Substitutions in an antibody Fv against polyketide synthase PksN

The starting design is an antibody Fv placed against part of polyketide synthase PksN from Gammaproteobacteria. Every structure and binding outcome described here is computed, not measured.

Target: MLNNRQDSEVEKQIIAIWKSVLNVKKIAVDENFFDAGGNSLLMSKVHRQIKKQLDIPINIIDLFQCPTVESLSKNILKKYPNVLRETSDEV

Starting design: VH: QVQLVQSGAEVKKPGASVKVSCKASGYTSTNRILNWVRQAPRQGLEWMGMIRLNRGRARYAQKFKDRVTMTRDTSTSTVYMELSSLRSEDTAVYYCARYLIEEGADYLDYWGQGTLVTVSS VL: DIVMTQTPLSLSVTPGQPASISCRSSESVLHSNGNSYLYWYLHKPGQPPQLLIYLASKRLSGVPDRFSGSGSGTDFTLKISRVEAEDVGVYYCMQQLRTPFTFGGGTKVEIK

Folding the sequences together gives this model.
Amino acid sequence: MLNNRQDSEVEKQIIAIWKSVLNVKKIAVDENFFDAGGNSLLMSKVHRQIKKQLDIPINIIDLFQCPTVESLSKNILKKYPNVLRETSDEV
Amino acid sequence: QVQLVQSGAEVKKPGASVKVSCKASGYTSTNRILNWVRQAPRQGLEWMGMIRLNRGRARYAQKFKDRVTMTRDTSTSTVYMELSSLRSEDTAVYYCARYLIEEGADYLDYWGQGTLVTVSS
Amino acid sequence: DIVMTQTPLSLSVTPGQPASISCRSSESVLHSNGNSYLYWYLHKPGQPPQLLIYLASKRLSGVPDRFSGSGSGTDFTLKISRVEAEDVGVYYCMQQLRTPFTFGGGTKVEIK
């Protein structure tokens, strides 16, 4: 069973990182990073920020394979269910 | 290689506090969450809480929440567990343990050597 | 809190014979990702606990293949196909799905 609060928080943080890196005001959760103006260099910047802010050892390959906020968030929660472990009783 | 080294044994009176340290050596970037587990004489293992090193946020078992404080110093890769208002039933070996966050690896894998805390009048 | 119940409390095993330890949780420890957050530890005197099995059935690297875990949800088993002298100690199951993390009461394994 997924923790809806953690799902929401991971997605929120990824949205904030993408907005900052792409310098845009809004990003839809199903919008492809590369269609929104991203490139490989900007994805490397996103990768570094995700590792720092979420404190997980995510591989950059996952970002290329999950190029929407929604798909990346789901992938992170699947592979790192403990990404926000200390903030709630459940994974 | 990662090692967790804990502070030495302590003898305390009822009502006192104890502060146990746990220093990580080796790969500091892999020590994201540290847990505290204790074992009283002739008893089983009991989880006390955890702390995320880089965020400083802790989560405590309800049983201990009013008496335990967990803190960290990221510059030395050290966490501390302080237990106050000690009672004789707090006599135990206290362990710190790393909670690994890797793809497909969700577990407490490296444990410190343990710290005996004895509470006696 | 999720209560973990282990049986038996102790086992006395002839070397080379199998051993089986049961662990039951008061609530399911199955996560929506398909994994049961159930772990087996061996605690030998004078040593910290050592992890044997994670996520119910996965053997930690370096753990002999005579150790196997099985089960899902609420009912779990640790099996030792042929007990050796080095396997003596107290075995604990532990759930790590929901805080507070909780351990079973332990099963002491001895050689007779």
């Amino acid at each position: 069973m997924l923790n809806n609060r953690q799902d929401s928080e991971v997605e929120k943080q990824i949205i904030a990182i993408w907005k900052s890196v792409l310098n845009v005001k809004k990003i839809a959760v199903d919008e492809n990073f590369f269609d929104a103006g991203g490139n490989s260099l900007l994805m490397s910047k996103v990768h570094r920020q995700i590792k720092k802010q979420l404190d997980i050892p995510i591989n950059i390959i996952d970002l290329f394979q999950c190029p929407t906020v929604e798909s990346l968030s789901k992938n992170i929660l699947k592979k790192y269910p403990n990404v926000l472990r200390e903030t709630s009783d459940e994974v | 290689q990662v090692q967790l080294v804990q502070s030495g044994a302590e003898v305390k009176k009822p009502g006192a506090s104890v502060k146990v340290s746990c220093k990580a050596s080796g790969y500091t970037s892999t020590n994201r969450i540290l847990n505290w587990v204790r074992q009283a004489p002739r008893q089983g293992l009991e989880w006390m809480g955890m702390i995320r090193l880089n965020r400083g946020r802790a989560r405590y078992a309800q049983k201990f929440k009013d008496r335990v404080t967990m803190t960290r110093d990221t510059s030395t890769s050290t966490v501390y567990m302080e237990l106050s208002s000690l009672r004789s039933e707090d006599t135990a070996v206290y362990y710190c343990a790393r909670y690994l966050i890797e793809e497909g690896a969700d577990y407490l894998d490296y444990w410190g050597q343990g710290t005996l805390v004895t509470v006696s009048s | 809190d999720i209560v973990m119940t282990q049986t038996p409390l102790s086992l006395s095993v002839t070397p080379g014979q199998p051993a089986s330890i049961s662990c039951r949780s008061s609530e399911s420890v199955l996560h929506s990702n398909g994994n049961s957050y159930l772990y087996w530890y061996l605690h030998k005197p004078g040593q910290p606990p050592q992890l044997l099995i994670y996520l119910a059935s996965k053997r930690l690297s370096g753990v002999p293949d005579r150790f196997s875990g099985s089960g899902s949800g609420t009912d779990f088993t640790l099996k030792i196909s042929r007990v050796e002298a080095e396997d003596v100690g107290v075995y604990y199951c532990m759930q790590q799905l929901r805080t507070p993390f909780t351990f079973g009461g332990g099963t002491k394994v001895e050689i007779k």

Binder residues are labeled HC (heavy chain) or LC (light chain), and unlabeled residues belong to the target. Numbering runs sequentially along each chain and follows no antibody scheme.

The Fv sits over the loop around D55 and the target's C-terminal stretch, K79 to V91. HC R32 forms a salt bridge with D55, HC R52 with D55 and E86, HC R55 with E86, and HC R59 with D89. HC I33, HC M50 and LC F101 rest against R85. The third heavy-chain loop covers K79 to N82, while the light chain follows the tail from D89 to V91. Each design modifies the best design so far, and its substitutions carry forward only if it ranks better.

1. HC R32I/R52V ranks far worse than the start. The arginines both pair with D55, and HC R52 also reaches E86 and the backbone of N82 and V83. Isoleucine and valine offer neither charge nor side-chain hydrogen bonds, which may explain why the model finds no reliable placement.

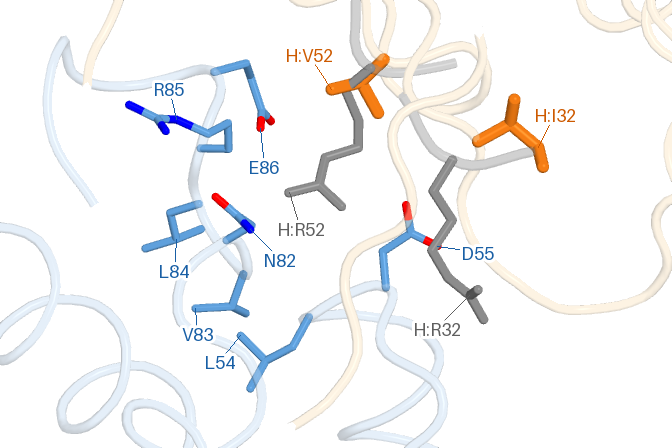
HC R32I/R52V is overlaid on the earlier pose near D55 and E86, with old side chains gray, new ones orange and target residues blue. Each close-up shows one of several predicted models, with close polar atoms joined by dashes; a bond that most other predictions lack is treated as absent in the text.

2. HC R32N with LC F101W is much less likely to bind, by the model. Asparagine cannot keep the salt bridge to D55, and tryptophan may be too bulky where phenylalanine meets R85. No dependable complex emerges to distinguish these possibilities.

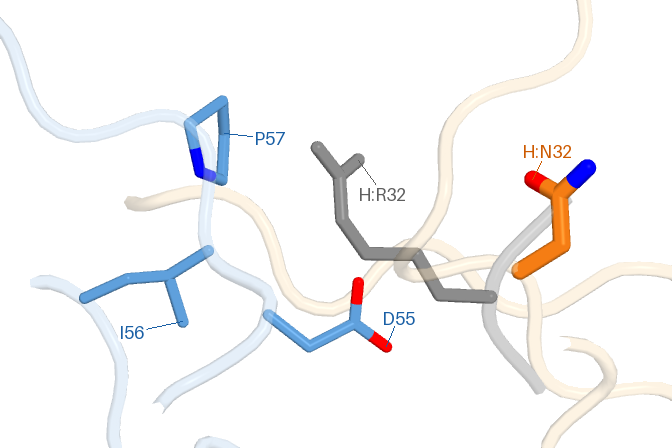
HC R32N is overlaid on the earlier pose beside D55, I56 and P57.

3. HC R59T/I101V gives a large predicted loss. HC R59 hydrogen-bonds to the backbone from E86 to S88 and pairs with D89, a span probably beyond threonine. Valine also shortens the side chain lying against N82. The variant's position is too uncertain to assign new contacts.

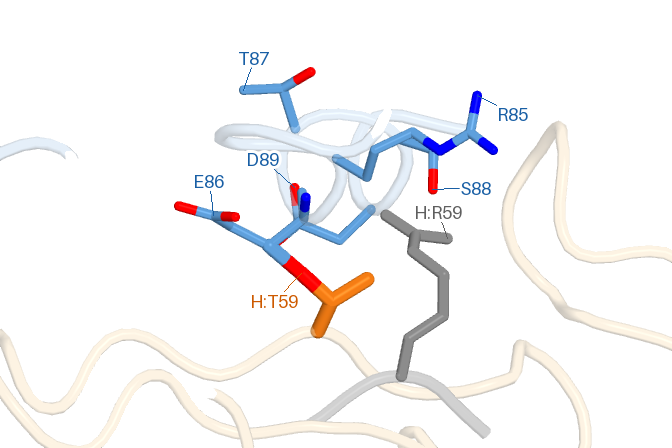
HC R59T is shown with target residues R85 to D89.

4. HC I33L/D106A ranks far better and becomes the best design so far. Leucine rests against E86, where isoleucine met R85. Alanine gives up the aspartate's contact with P81 and hydrogen bond to N82, and simply lies against N82. Elsewhere, HC R55 gains hydrogen bonds to Q13 and Q53 and HC I101 meets Y80, while HC R32 and HC R52 lose bonds to the target backbone. A better fit, or removal of a carboxylate that is costly to bury, could be responsible, but neither substitution is tested alone.

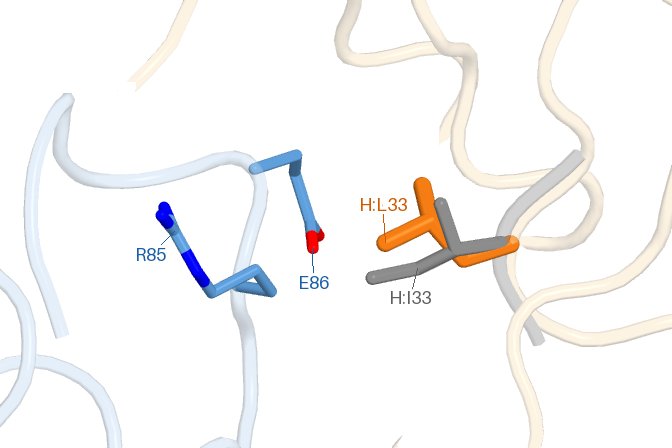
HC I33L is shown near R85 and E86, with the old binder overlaid on the new pose.

5. HC R57G/R59S is expected to hurt relative to design 4. The arginines together cover E86 to D89, whereas glycine and serine only graze E86. Both arginines sit near the like-charged R5, but any relief from repulsion appears outweighed by the lost packing, backbone hydrogen bonds and D89 salt bridge.

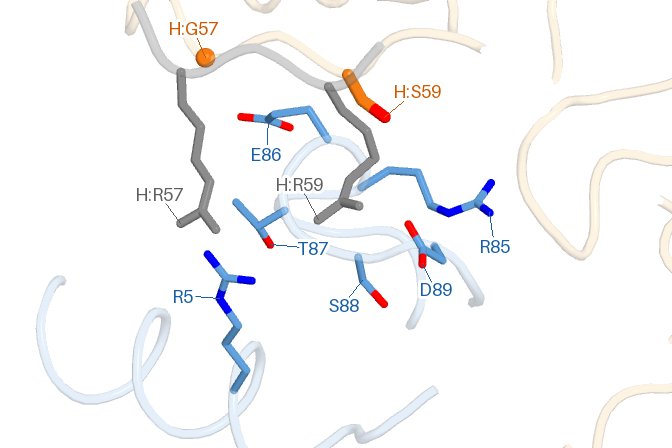
HC R57G/R59S is shown with R5 and the stretch from R85 to D89.

6. HC R32I/I101Y is computed to be strongly unfavorable. In design 4, HC R32 only brushes D55, while HC I101 fits against I56 and Y80. A tyrosine ring may crowd that spot, although without a trustworthy pose the loss of arginine remains a possible cause too.

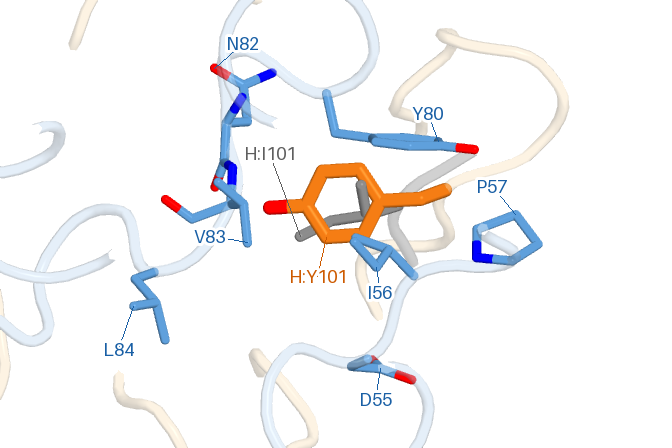
HC I101Y is shown among I56, P57, Y80 and N82.

7. HC R32N with LC T99D ranks far worse. HC N32, like the arginine, hardly reaches D55. LC T99 hydrogen-bonds to both the backbone and side chain of D89, but the aspartate pairs with R85 instead. The Fv shifts, taking HC L33 off E86 and HC M50 off R85 and E86. Repulsion from D89 plausibly contributes, and the new salt bridge does not make up for the rearrangement.

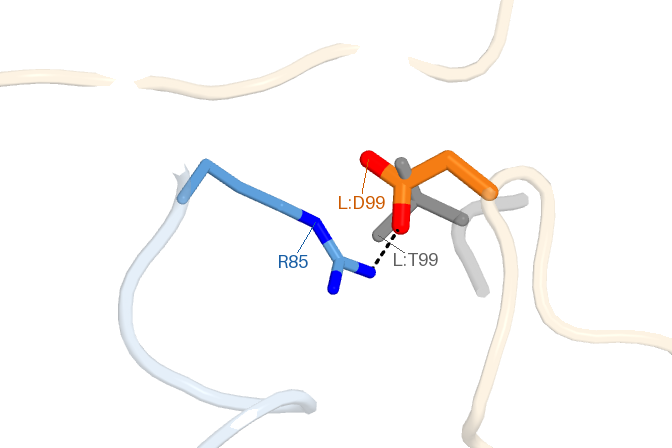
LC T99D is shown beside R85, with the old binder overlaid on the new pose.

8. HC T30S/R52K brings a large predicted loss. HC T30 has only marginal contact with K52, whereas HC R52 bridges D55 and E86. Lysine preserves the charge, yet no clear binding mode is found. Arginine's reach and flat, hydrogen-bonding guanidinium group may matter here, though the serine could share the blame.

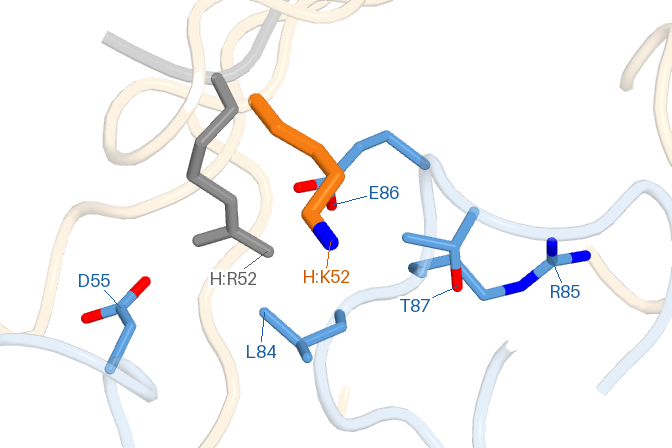
HC R52K is overlaid on the earlier pose near D55, L84 and E86.

9. LC H31N/Q96K is much less likely to bind, by the model. The histidine lies against the terminal V91 and bonds to its backbone, while LC Q96 just skims R85 and V91. Asparagine may lose the ring's packing, and lysine may repel R85, but the variant cannot be placed reliably enough to tell.

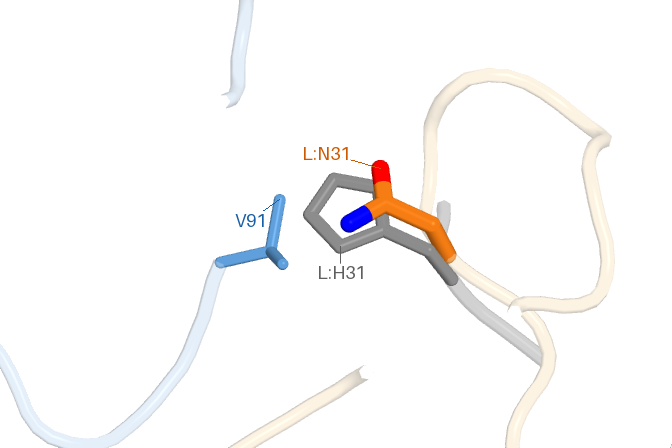
LC H31N is overlaid on the earlier pose beside V91.

10. HC M50D with LC T99D is expected to hurt greatly. One carboxylate replaces the methionine lying against R85 and E86, and another replaces the threonine bonded to D89. Adding negative charge beside these acidic residues is a likely reason that no convincing complex forms in the model.

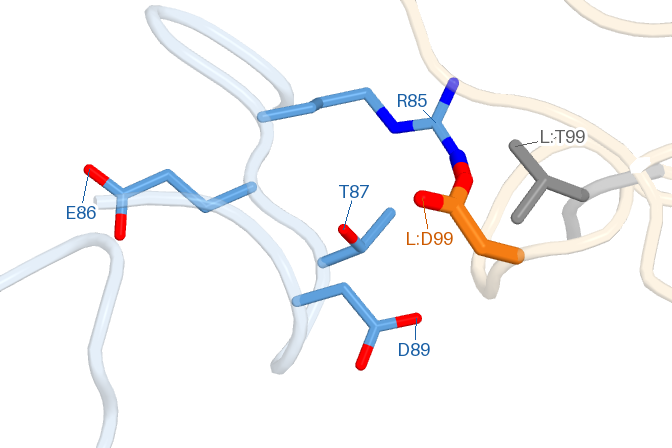
LC T99D is shown with R85, E86, T87 and D89.

11. HC L53R/E102T is a predicted gain and replaces design 4 as the best design so far. Direct contacts do not explain it: HC position 53 has no steady partner before or after, and HC position 102 stays at the fringe of P57, K79 and Y80. Elsewhere, HC N31 gains a backbone hydrogen bond with K52 and contact with Q53, while HC R52 lets go of D55 and HC R55 of Q13 and Q53. Both substitutions make the Fv more positive, which may suit the acidic tail.

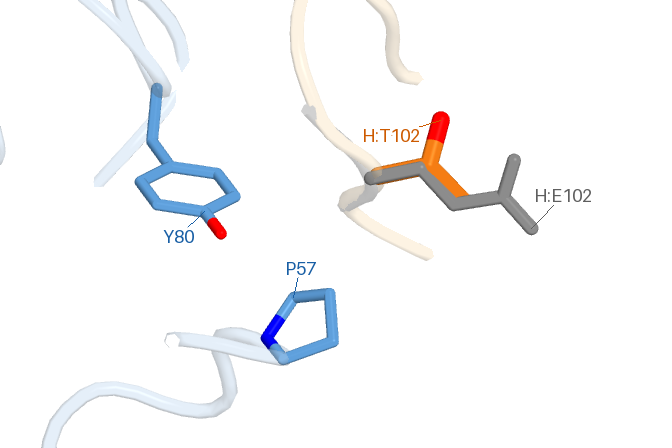
HC E102T is shown near P57 and Y80.

12. HC E103M with LC H31S ranks far worse than design 11. The glutamate lies along K79 and Y80, where its charge complements the lysine, and the histidine holds V91. Methionine removes the charge and serine the ring. Either could matter, and the resulting pose is too uncertain to interpret.

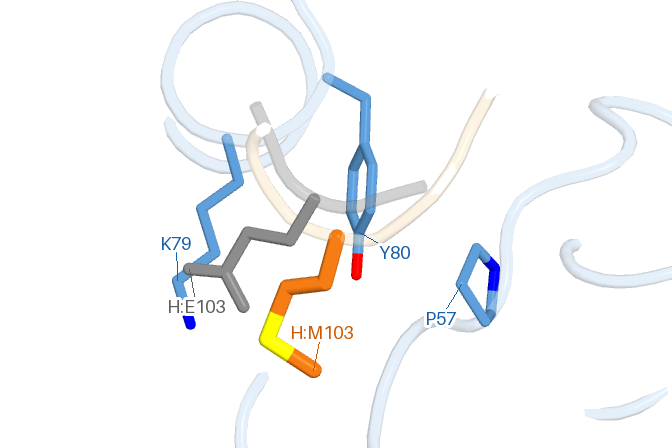
HC E103M is shown with P57, K79 and Y80.

13. HC S29Q/A105T ranks about the same and is not carried forward. Glutamine meets K52 as serine does, and threonine, like alanine, scarcely reaches N82. New contacts from HC R59 to E86 and LC Q96 to R85 may offset those that HC I101 and LC Y37 lose with N82.

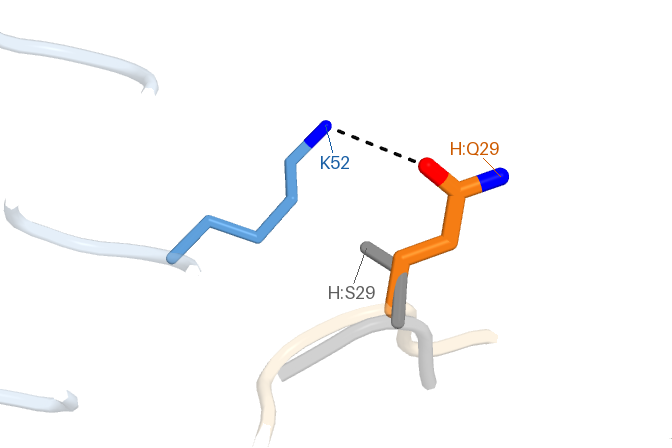
HC S29Q is shown beside K52.

14. HC R55H with LC Q96N is computed to be strongly unfavorable. The local contacts suggest otherwise: histidine hydrogen-bonds to E86 where the arginine has no steady partner, and the backbone of LC N96 bonds to R85, which the glutamine only skims. However, HC T30 leaves D55, and HC N31 leaves K52 and Q53. The cost may lie in loosening the first heavy-chain loop or in losing positive charge.

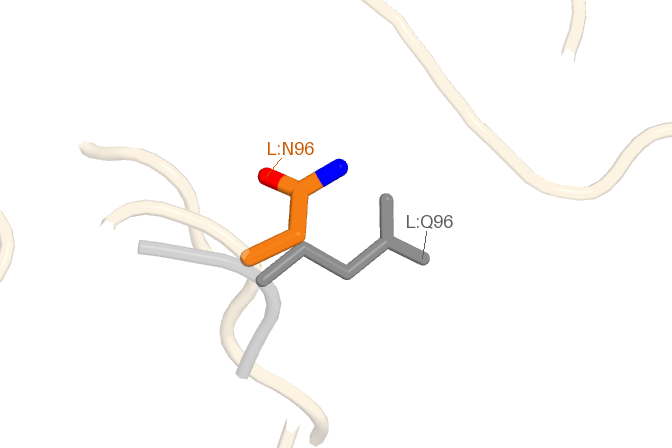
LC Q96N is shown with no target residue close enough to draw.

15. HC R32E with LC H31R produces a large predicted loss. In design 11, HC R32 again pairs with D55, so glutamate probably turns attraction into repulsion. Arginine may also fit poorly where the compact histidine ring meets V91. The model settles on no credible placement.

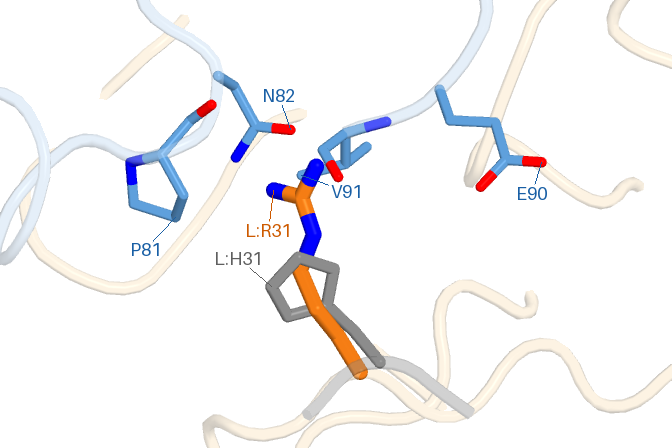
LC H31R is overlaid on the earlier pose near P81, N82, E90 and V91.

16. HC R55Y/R57W is much less likely to bind, by the model. Tyrosine gains a hydrogen bond to Q13, and tryptophan spreads over E86 to S88 where arginine rests on E86. But the Fv moves, separating HC N31 from K52, HC L33 from E86 and HC M50 from R85. The aromatic rings appear to gain their contacts at the expense of existing ones, and they also remove positive charge.

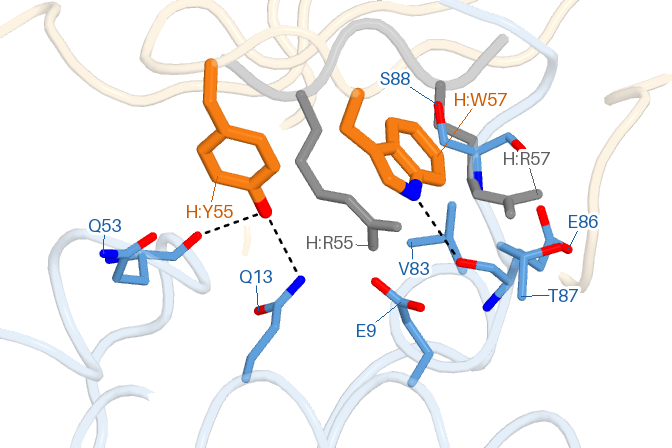
HC R55Y/R57W is shown with Q13, Q53, E86, T87 and S88.

The best design overall is design 11, which carries HC I33L/L53R/E102T/D106A and ranks far better than the start.

Final design: VH: QVQLVQSGAEVKKPGASVKVSCKASGYTSTNRLLNWVRQAPRQGLEWMGMIRRNRGRARYAQKFKDRVTMTRDTSTSTVYMELSSLRSEDTAVYYCARYLITEGAAYLDYWGQGTLVTVSS VL: DIVMTQTPLSLSVTPGQPASISCRSSESVLHSNGNSYLYWYLHKPGQPPQLLIYLASKRLSGVPDRFSGSGSGTDFTLKISRVEAEDVGVYYCMQQLRTPFTFGGGTKVEIK

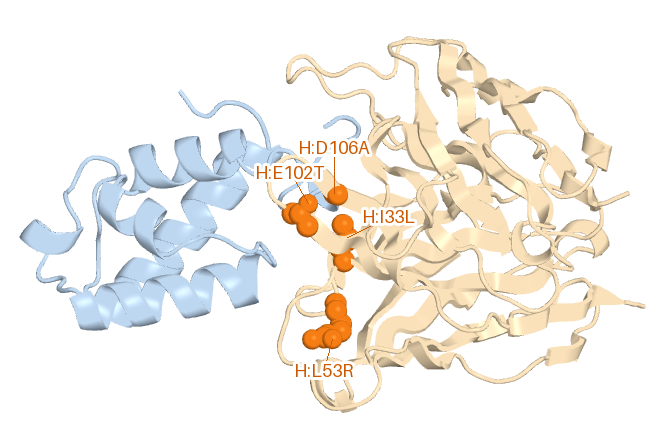
The final complex is shown with the target pale blue, the binder pale orange and the substituted side chains as orange spheres.

The predictions favor a binder that meets this target's acidic residues with arginine: HC R32 at D55, HC R52 at E86, HC R59 at D89 and LC R98 at E90. Hydrophobic HC L33, HC M50 and LC F101 lie against R85, and HC I101 fits against I56, Y80 and N82. HC Y99 and LC Y37 hydrogen-bond to N82, while LC H31, LC T99 and the backbone of LC L97 hold the tail. The better-ranked designs also replace acidic residues with small neutral ones, first at HC position 106 and then at HC position 102, while keeping HC E103 beside K79.

The predictions disfavor adding carboxylates near D55, E86 or D89, replacing the interface arginines (even with lysine at HC position 52), exchanging LC H31, and introducing bulkier aromatic rings. Because every substitution comes with a partner, these preferences are firmer as a pattern than at any single position.